# Mutating a minibinder against a prolyl 4-hydroxylase domain protein

The target is a prolyl 4-hydroxylase alpha subunit Fe(2+) 2OG dioxygenase domain-containing protein.

Target sequence: MSKIATAPSGMASNVVAAPTTASPLFQFQNASFVYEPFPIGLVTPVIEEQLYERLLDTYPDVSLFKKMSYLGNKNSVKYSLAEMNNPEEYRQFLAATPVWKEFYDWVKSKDFIVRTLAFLARNNIELGYLKPKSSKKSLLDSLTEAFQGRKTKDELGLSARFEFSVLPADGGQLHPHTDSPSKIITWVISMVRPGEWNSGFGGGTDMMRPKKTELNFNWVNRYLEFEDVDILRTFDFRPNQGLVFVKTFNSWHGVRTMTGAGSNMLRRTLTINIEKVDESP

Starting binder sequence: MITITENSKKKVKNFEEALEVFREYLKERGYKIDFEDLDILSVRFGGKIHVYAKNKDFEFKLVFIF

Structure prediction before any mutation:
């Protein structure tokens, strides 16, 4: 009389709920949100543990990264491996690294964007009307698309890209900013194991507010000095953590100067931006 | 660039109503702005609908109760 019902966990012996499509690479089960002054969520763990280990084992070597400097602070430096910054190195890395190529392909897919939007909606964060960036699309074209039923597809004209980002524990920092205007949703994923990071160095993401209210709107992604902002909340830098937030033009954030003097440790991240499709050639 | 911030006490049922109130706001204040020429982001969070809109001359932020 026995059968598959003797499986050790009930998982293999039970009627499986309708399977989802392609395996999503993010987990959303353990999340918490803050809504004011802008919505930001913490997801931990964000990536299934075995996949996370494979991604960590193959995280790109810092020698591939380009040193980036930001206006507004002479010491604000980031190391980046990104399609827009060092496209040849980026493409060669993905071509040589199958697990990262697979992850890249999912991030570039509509599935990633749809799942992110659904996750935010379950947490009371909804995107509404979003005009495509710099489109020559007329009102007539927009009505034609709606008439053809495309409006029910919730197509917002969004695409995703990601970059690898590194800040050194020895004095690394990222000054207060709100990101480029074209960015709509940002994920920041920690890429460190336990023991590869010392929480005593800092490295958390700070949720901030300018002290002067006239500076609150940041339409052009200007940077402020740390003395110009109040720290409202810190999300500590921890293994397998995802932060997700919506760019609201007052979504001020940054990383205060880390105190790892003499350490070779690196604050490694993956940053994923969901942004308006650029229809310009 | 002229920046305009409005914390409306108006309650709106959805994004479409929020945008319609925003359109009427522009008309009532005499702004000669083609609504289709604005770069608009609307987002609901914290029990409110936030509308961010701009063109080369103006920046608007309007907040509505949801």
């Amino acid at each position: 009389m026995s059968k598959i019902a003797t499986a050790p966990s009930g998982m293999a012996s039970n009627v499986v709920a309708a399977p989802t499509t392609a395996s999503p690479l993010f987990q959303f089960q353990n999340a918490s949100f803050v809504y004011e002054p802008f919505p930001i969520g913490l997801v931990t763990p964000v990536i299934e543990e075995q996949l996370y280990e494979r991604l960590l084992d193959t995280y790109p070597d810092v020698s591939l990264f380009k040193k980036m400097s930001y206006l507004g602070n002479k010491n604000s430096v980031k190391y980046s491996l990104a399609e827009m910054n060092n496209p040849e190195e980026y493409r060669q890395f993905l071509a040589a690294t199958p697990v990262w190529k697979e992850f890249y392909d999912w991030v570039k897919s509509k599935d990633f964007i749809v799942r992110t939007l659904a996750f935010l909606a379950r947490n009371n964060i909804e995107l509404g009307y979003l005009k495509p960036k710099s489109s020559k699309k007329s009102l007539l074209d927009s009505l034609t698309e709606a008439f053809q039923g495309r409006k029910t597809k919730d197509e917002l004209g969004l695409s995703a890209r990601f970059e690898f980002s590194v800040l050194p524990a020895d004095g690394g920092q990222l000054h207060p900013h709100t990101d480029s205007p074209s960015k709509i949703i940002t994920w920041v994923i920690s890429m460190v194991r336990p023991g590869e990071w010392n929480s005593g160095f800092g490295g958390g993401t700070d949720m901030m507010r300018p002290k002067k209210t006239e500076l609150n709107f940041n339409w052009v992604n200007r940077y402020l000095e740390f003395e110009d902002v109040d720290i409202l909340r810190t999300f500590d830098f921890r293994p397998n953590q995802g932060l997700v937030f919506v760019k609201t033009f007052n979504s001020w954030h940054g990383v205060r100067t880390m105190t790892g003097a003499g350490s070779n440790m690196l604050r490694r991240t993956l940053t994923i931006n969901i942004e308006k499709v650029d229809e310009s050639p | 660039m002229i920046t305009i911030t409005e914390n409306s006490k108006k309650k709106v049922k959805n994004f479409e109503e929020a945008l319609e109130v925003f359109r009427e706001y522009l008309k009532e204040r005499g702004y000669k702005i083609d609504f289709e020429d604005l770069d608009i982001l609307s987002v609901r969070f914290g029990g409110k609908i936030h509308v961010y809109a701009k063109n080369k001359d103006f920046e608007f932020k309007l907040v509505f109760i949801f």

All structures and binding outcomes here are computed predictions, not laboratory measurements.

## 1. D to E at position 39

In the starting design, our first incumbent, D39 on the binder's second strand forms a salt bridge with target K276. Changing it to E is predicted to weaken binding.

E39 keeps the bridge and also packs against target K133 and W219. These contacts do not explain the decline, though a longer, more flexible side chain may cost more to hold in place. D39 stays.

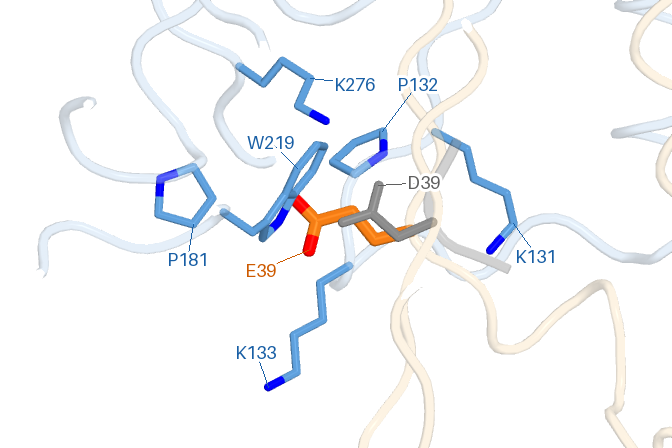
D to E at position 39 near target K133, W219 and K276, with the old side chain gray, the new one orange and target residues blue. The close-ups each come from a single predicted structure, whose polar contacts are dashed; the text follows the consensus of the predictions, so the two can differ.

## 2. F to Y at position 45, A to R at position 53

Binder F45, on the second strand, nestles against target Y35, F38, P39 and T248. A53, on the third, only grazes target W219. My expectation from the model is that this pair weakens binding greatly.

Y45 keeps the packing and adds a hydrogen bond to the backbone of target P37, while R53 finds no lasting partner. Binder Y52 gains contact with W219, but binder I40 loses its backbone hydrogen bond to target K131. The hydroxyl may suit this largely nonpolar patch poorly, or the bulky arginine may disturb the sheet. Neither mutation is kept.

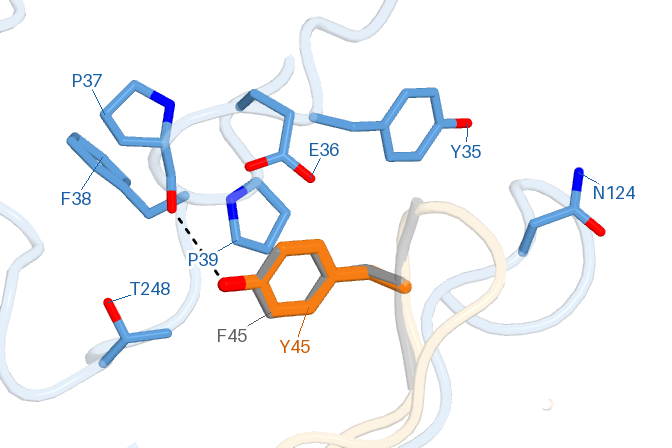
F to Y at position 45, with target Y35, P37, F38, P39 and T248.

## 3. L to R at position 41, V to I at position 43

Both positions lie on the binder's second strand, where L41 packs against target L130 and F249, and V43 against target L127. Together, the mutations are predicted to help binding.

R41 lies against target L130 and W219 and hydrogen-bonds to the backbone of P181. I43 makes only glancing contacts, and binder D39 loses its salt bridge. Arginine can pack with its stem while donating hydrogen bonds at its tip, which may explain the gain, but neither mutation is tested alone. This variant becomes the incumbent.

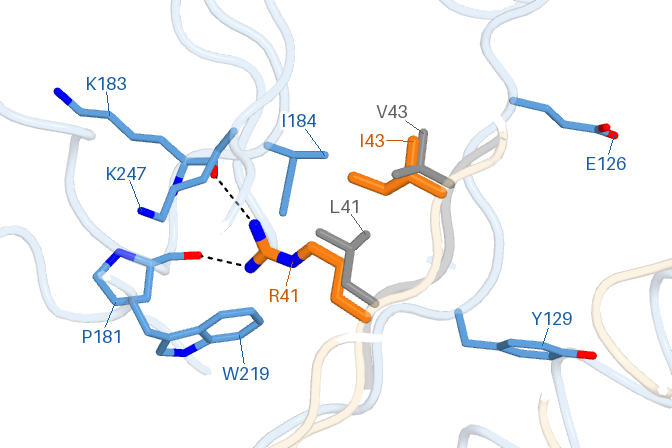
L to R at position 41 and V to I at position 43, with target E126, Y129, P181 and W219.

## 4. T to H at position 3

T3, on the binder's first strand, rests against target F217. Predicted binding after the change to H is about the same.

H3 merely brushes F217, while binder R41 picks up contact with target F249. The shifts may offset each other, or this contact may matter little. The incumbent keeps T3.

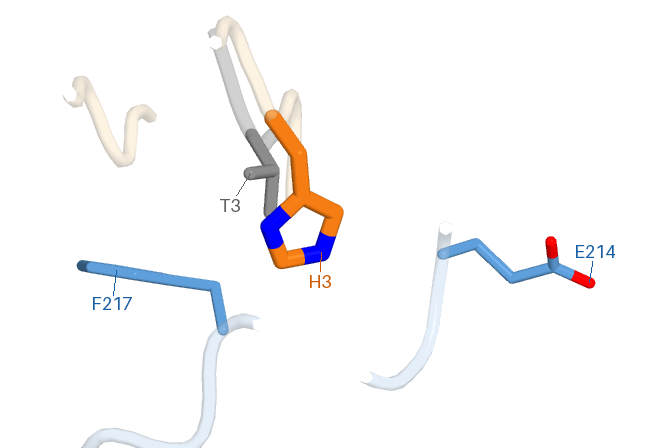
T to H at position 3, with target E214 and F217.

## 5. F to D at position 15, E to N at position 16

On the binder's helix, F15 covers target E126, L127 and G128, while E16 scarcely reaches target T144. Against the incumbent, the double mutation comes out weaker in predicted binding.

D15 only skims target G128 and Y129, and N16 packs against target L143. Replacing a broad ring with a short, charged group probably sacrifices useful packing, though N16 may share the blame. Both mutations are dropped.

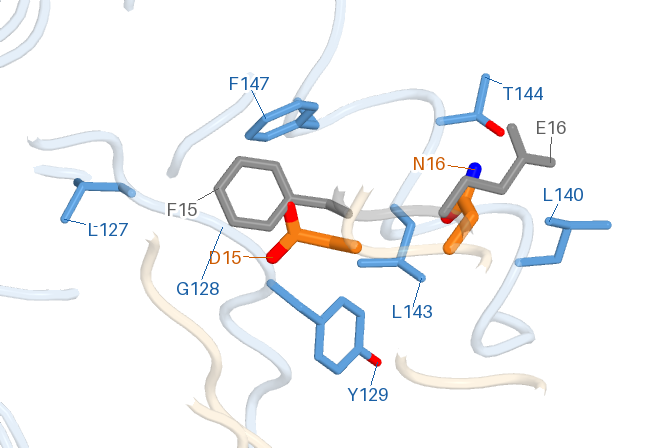
F to D at position 15 and E to N at position 16, with target L127, G128, Y129, L143 and T144.

## 6. K to F at position 54

K54, on the binder's third strand, lies against target W219. The computed assessment places the F variant roughly level with the incumbent.

F54 also packs on W219. Elsewhere, binder T5 meets target F217, binder F45 meets target I125, and the salt bridge from binder D39 returns, all without clear benefit. Lysine's hydrocarbon stem may already supply what the tryptophan needs. K54 remains.

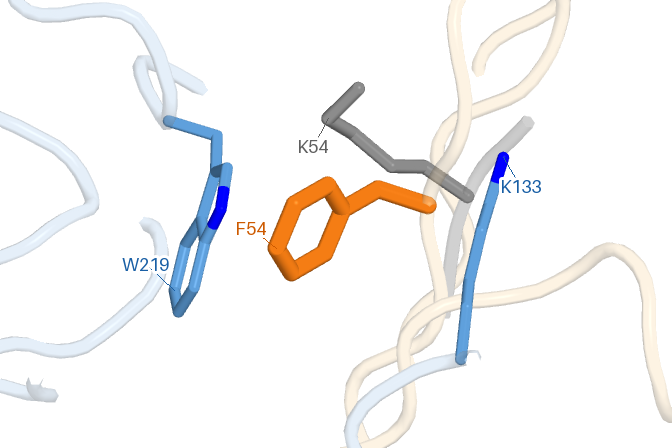
K to F at position 54, with target K133 and W219.

## 7. F to G at position 35, R to V at position 41

Binder F35 sits in a loop with no persistent target contact. R41 packs against target L130 and W219 and bonds to the backbone of P181. These mutations weaken binding in the prediction.

V41 retains the packing but cannot make the hydrogen bond. G35 hardly touches target K131, and binder Y52 loses contact with target T248. This fits a role for arginine's polar tip, although glycine could also loosen the binder's loop. The incumbent stands.

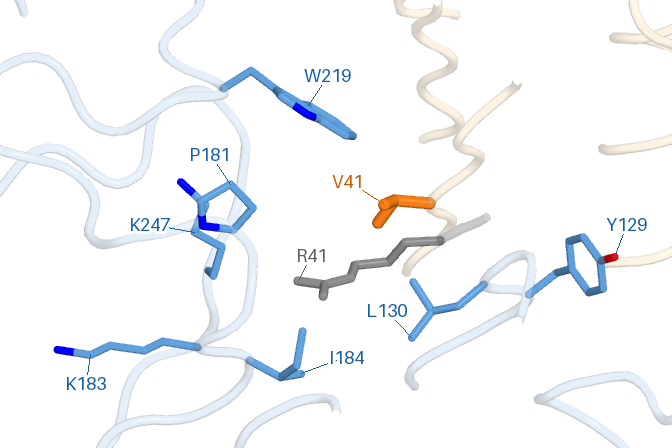
R to V at position 41, with target L130, P181 and W219.

## 8. F to Y at position 15, R to N at position 44

Binder F15 covers target E126 through G128. R44, on the second strand, packs against target N124 and E126, holding E126 through both a salt bridge and a backbone hydrogen bond. My reading of the prediction is that binding becomes much weaker.

N44, short and neutral, keeps only the backbone bond. Y15 shifts toward target G128, Y129 and L143. Binder F45 loses target T248, and binder R41 comes near the like charge of target K276. Losing the R44 side chain is a plausible cause, but Y15 may contribute. Neither is adopted.

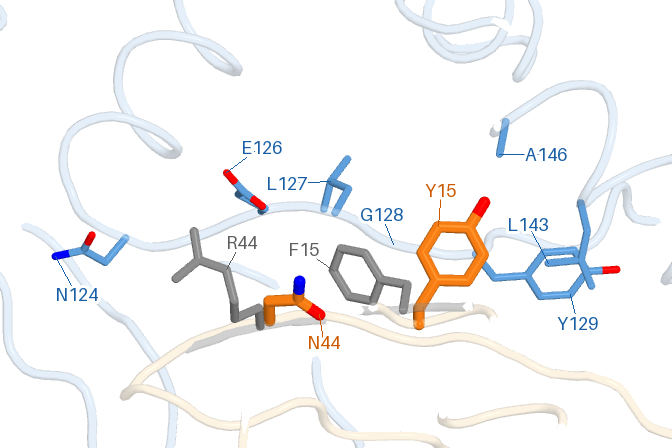
F to Y at position 15 and R to N at position 44, with target N124, E126, G128, Y129 and L143.

## 9. E to M at position 36

E36, in a binder loop, makes a backbone hydrogen bond with target K131. The model indicates that M here helps binding.

M36 has no stable target contact, but binder R41 gains packing against target F249, and binder I43 against target Y129. The benefit therefore seems indirect, perhaps because the altered loop lets the second strand settle differently. The new incumbent carries M36.

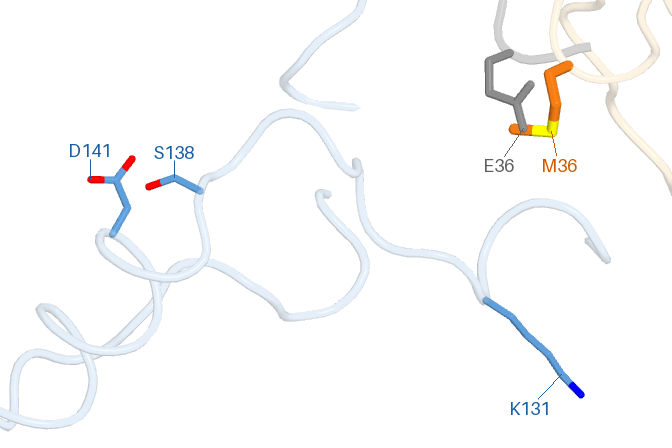
E to M at position 36, with target K131, S138 and D141.

## 10. R to K at position 44

In this incumbent, R44 makes its usual contacts with target E126, and also packs against target N124 and hydrogen-bonds to its backbone. Binding after the change to K is predicted to be far weaker.

K44 preserves the packing, salt bridge and backbone bond with E126 but loses N124. Binder R41 and I43 also lose target Y129. Positive charge alone appears insufficient: arginine's flat, branched tip probably spans N124 and E126 in a way that neither lysine nor asparagine can. R44 stays.

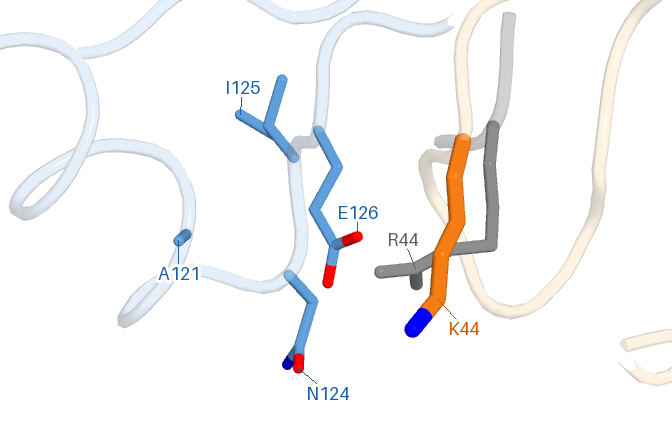
R to K at position 44, with target N124, I125 and E126.

## 11. T to F at position 5

T5, on the binder's first strand, has no consistent contact with the target. Compared with the incumbent, the F variant has weaker predicted binding.

F5 finds no partner either. Binder R41 loses target Y129 and F249, and I43 loses Y129, although binder F15, M36 and I40 gain contacts. The ring may shift how the binder sits, but the cause is unclear. T5 is retained.

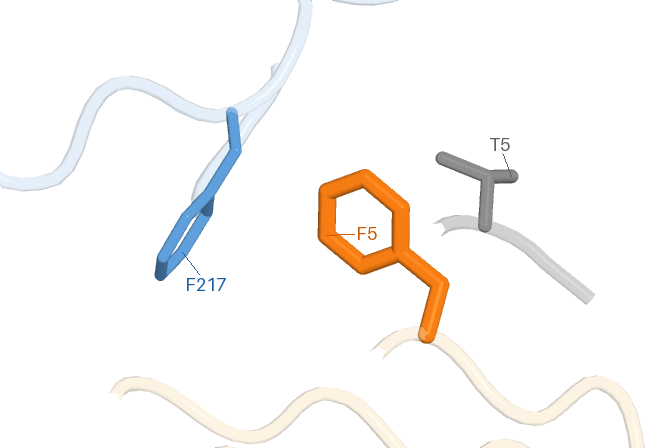
T to F at position 5, with target F217.

## 12. L to I at position 26

L26 belongs to the binder's helix and does not steadily touch the target. The prediction puts the I variant about even with the incumbent.

I26 likewise stays off the interface, where an exchange between similar hydrophobic residues would be expected to matter little. L26 stays.

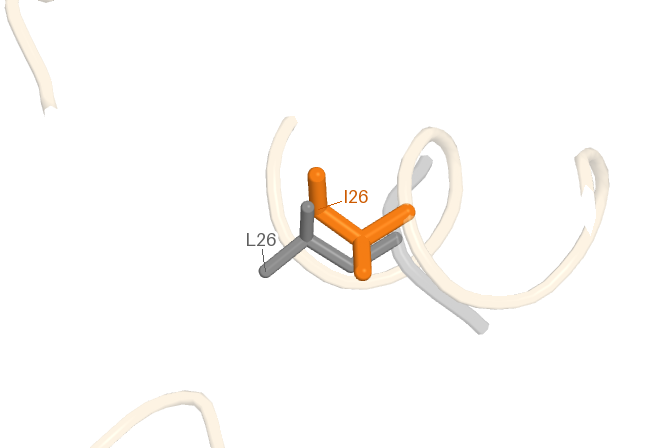
L to I at position 26, with no target residue near enough to be drawn.

## 13. F to L at position 45, Y to R at position 52

Binder F45 packs against target Y35, F38, P39 and T248, while Y52, on the third strand, covers target T248 and F249. The pair sharply weakens predicted binding.

The model can no longer place the binder reliably, so new contacts cannot be read. Removing both rings probably strips away important nonpolar packing, though their separate roles remain unresolved. The incumbent keeps both.

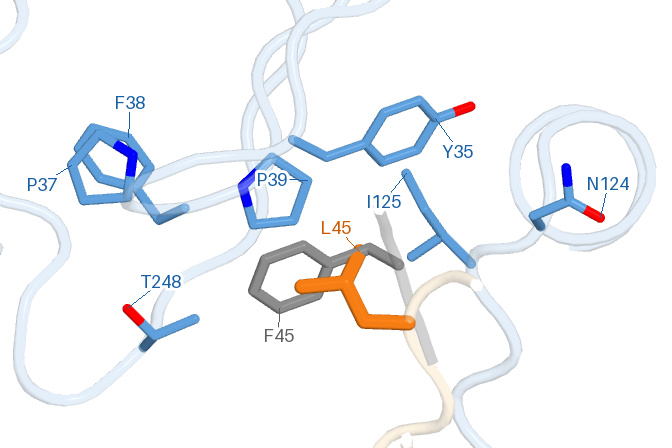
F to L at position 45, with target Y35, F38, P39 and T248.

## 14. I to R at position 40, K to R at position 48

I40, on the binder's second strand, lightly touches target Y129. K48, on the third, forms a salt bridge with target E36. Going by the model, I expect much weaker binding from this variant.

Again, no trustworthy bound arrangement emerges. R48 could in principle keep the bridge, so I suspect the charge replacing hydrophobic I40, which may disrupt the binder's own packing. That remains a guess, and both mutations are discarded.

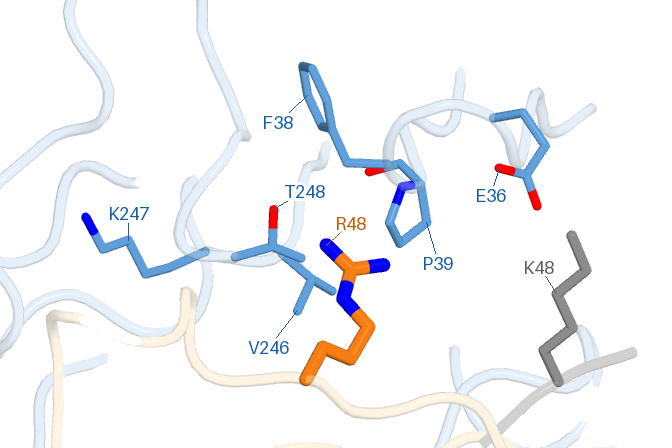
K to R at position 48, with the variant overlaid on the earlier design's pose near target E36, F38 and K247.

## 15. K to S at position 61

K61, on the binder's fourth strand, makes only marginal contact with target N250 in the incumbent. Changing it to S is expected to help binding.

S61 packs against target F217 and F249. Binder R41 and Y52 gain contact with target W219, while R41 gives up F249. Removing a long, charged side chain probably lets the sheet approach these aromatic rings more closely. This variant becomes the incumbent.

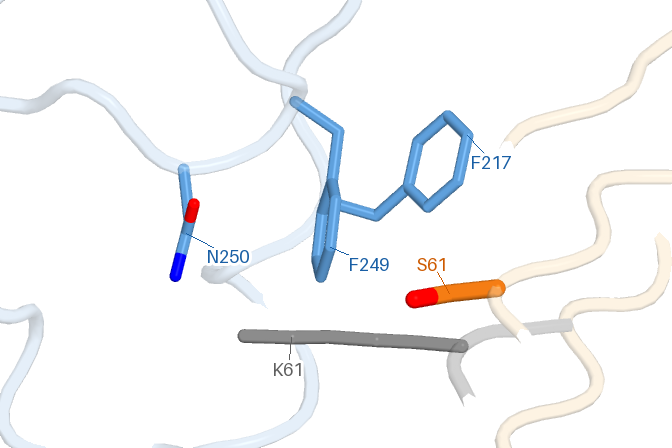
K to S at position 61, with target F217, F249 and N250.

## 16. S to I at position 42

S42, on the binder's second strand, makes a backbone-to-backbone hydrogen bond with target G128. Modelled binding after the change to I is weaker.

I42 keeps the bond and adds packing against G128, but binder R41 loses target W219 and binder I43 loses target Y129. The branched side chain may crowd the closely paired backbones and displace its neighbors. S42 is kept.

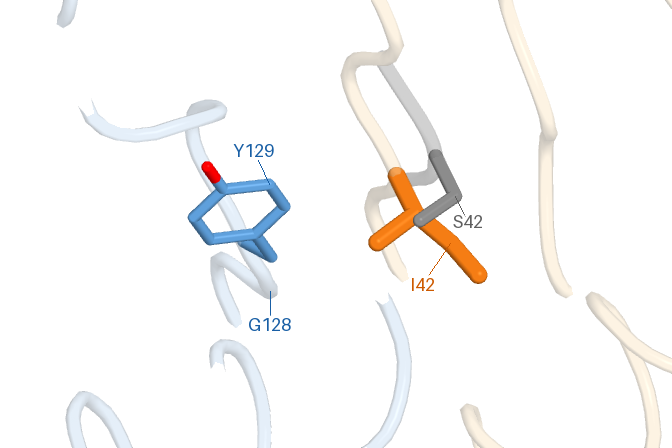
S to I at position 42, with target G128 and Y129.

## What the target wants from a binder

The best design is variant 15, which carries M36, R41, I43 and S61. Its interface is modelled confidently, and its predicted binding is far stronger than that of the starting design.

Final binder sequence: MITITENSKKKVKNFEEALEVFREYLKERGYKIDFMDLDIRSIRFGGKIHVYAKNKDFEFSLVFIF

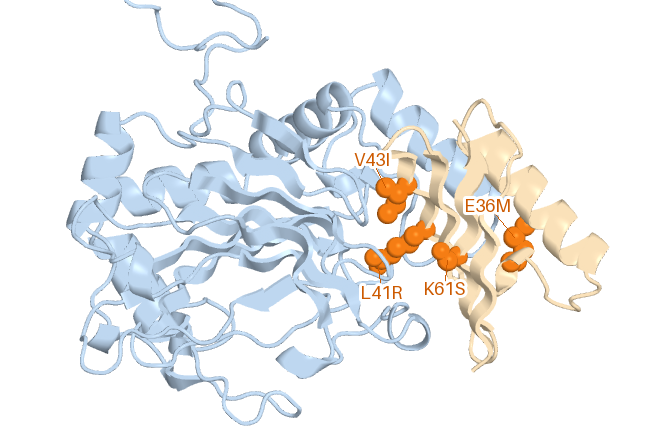
The final complex, with the target pale blue, the binder pale orange and side chains that differ from the start as orange spheres.

The predictions favor a binder whose second strand pairs with the target backbone at E126 and G128. Along that strand, they favor a small serine at position 42 and arginine at 44, where it reaches both N124 and E126. Arginine at 41, packing against target Y129 and W219 and bonding to P181, is favored together with isoleucine at 43.

Around this strand, the preferred designs keep aromatic rings: binder F15 over target E126 and G128, F45 against Y35, F38, P39 and T248, and Y52 against W219, T248 and F249. They also retain hydrophobic I40 and the salt bridge from binder K48 to target E36, although evidence for all these positions comes from paired mutations. Serine is favored over lysine at binder position 61, beside target F217 and F249, and methionine at 36 seems to help indirectly. Positions 3, 26 and 54 tolerate the substitutions tried.

The predictions argue against treating lysine as a stand-in for R44, adding bulk at positions 5 or 42, lengthening D39, or removing the rings at 45 and 52 together. A new contact at the mutated position is no guarantee of improvement, so check what its neighbors lose.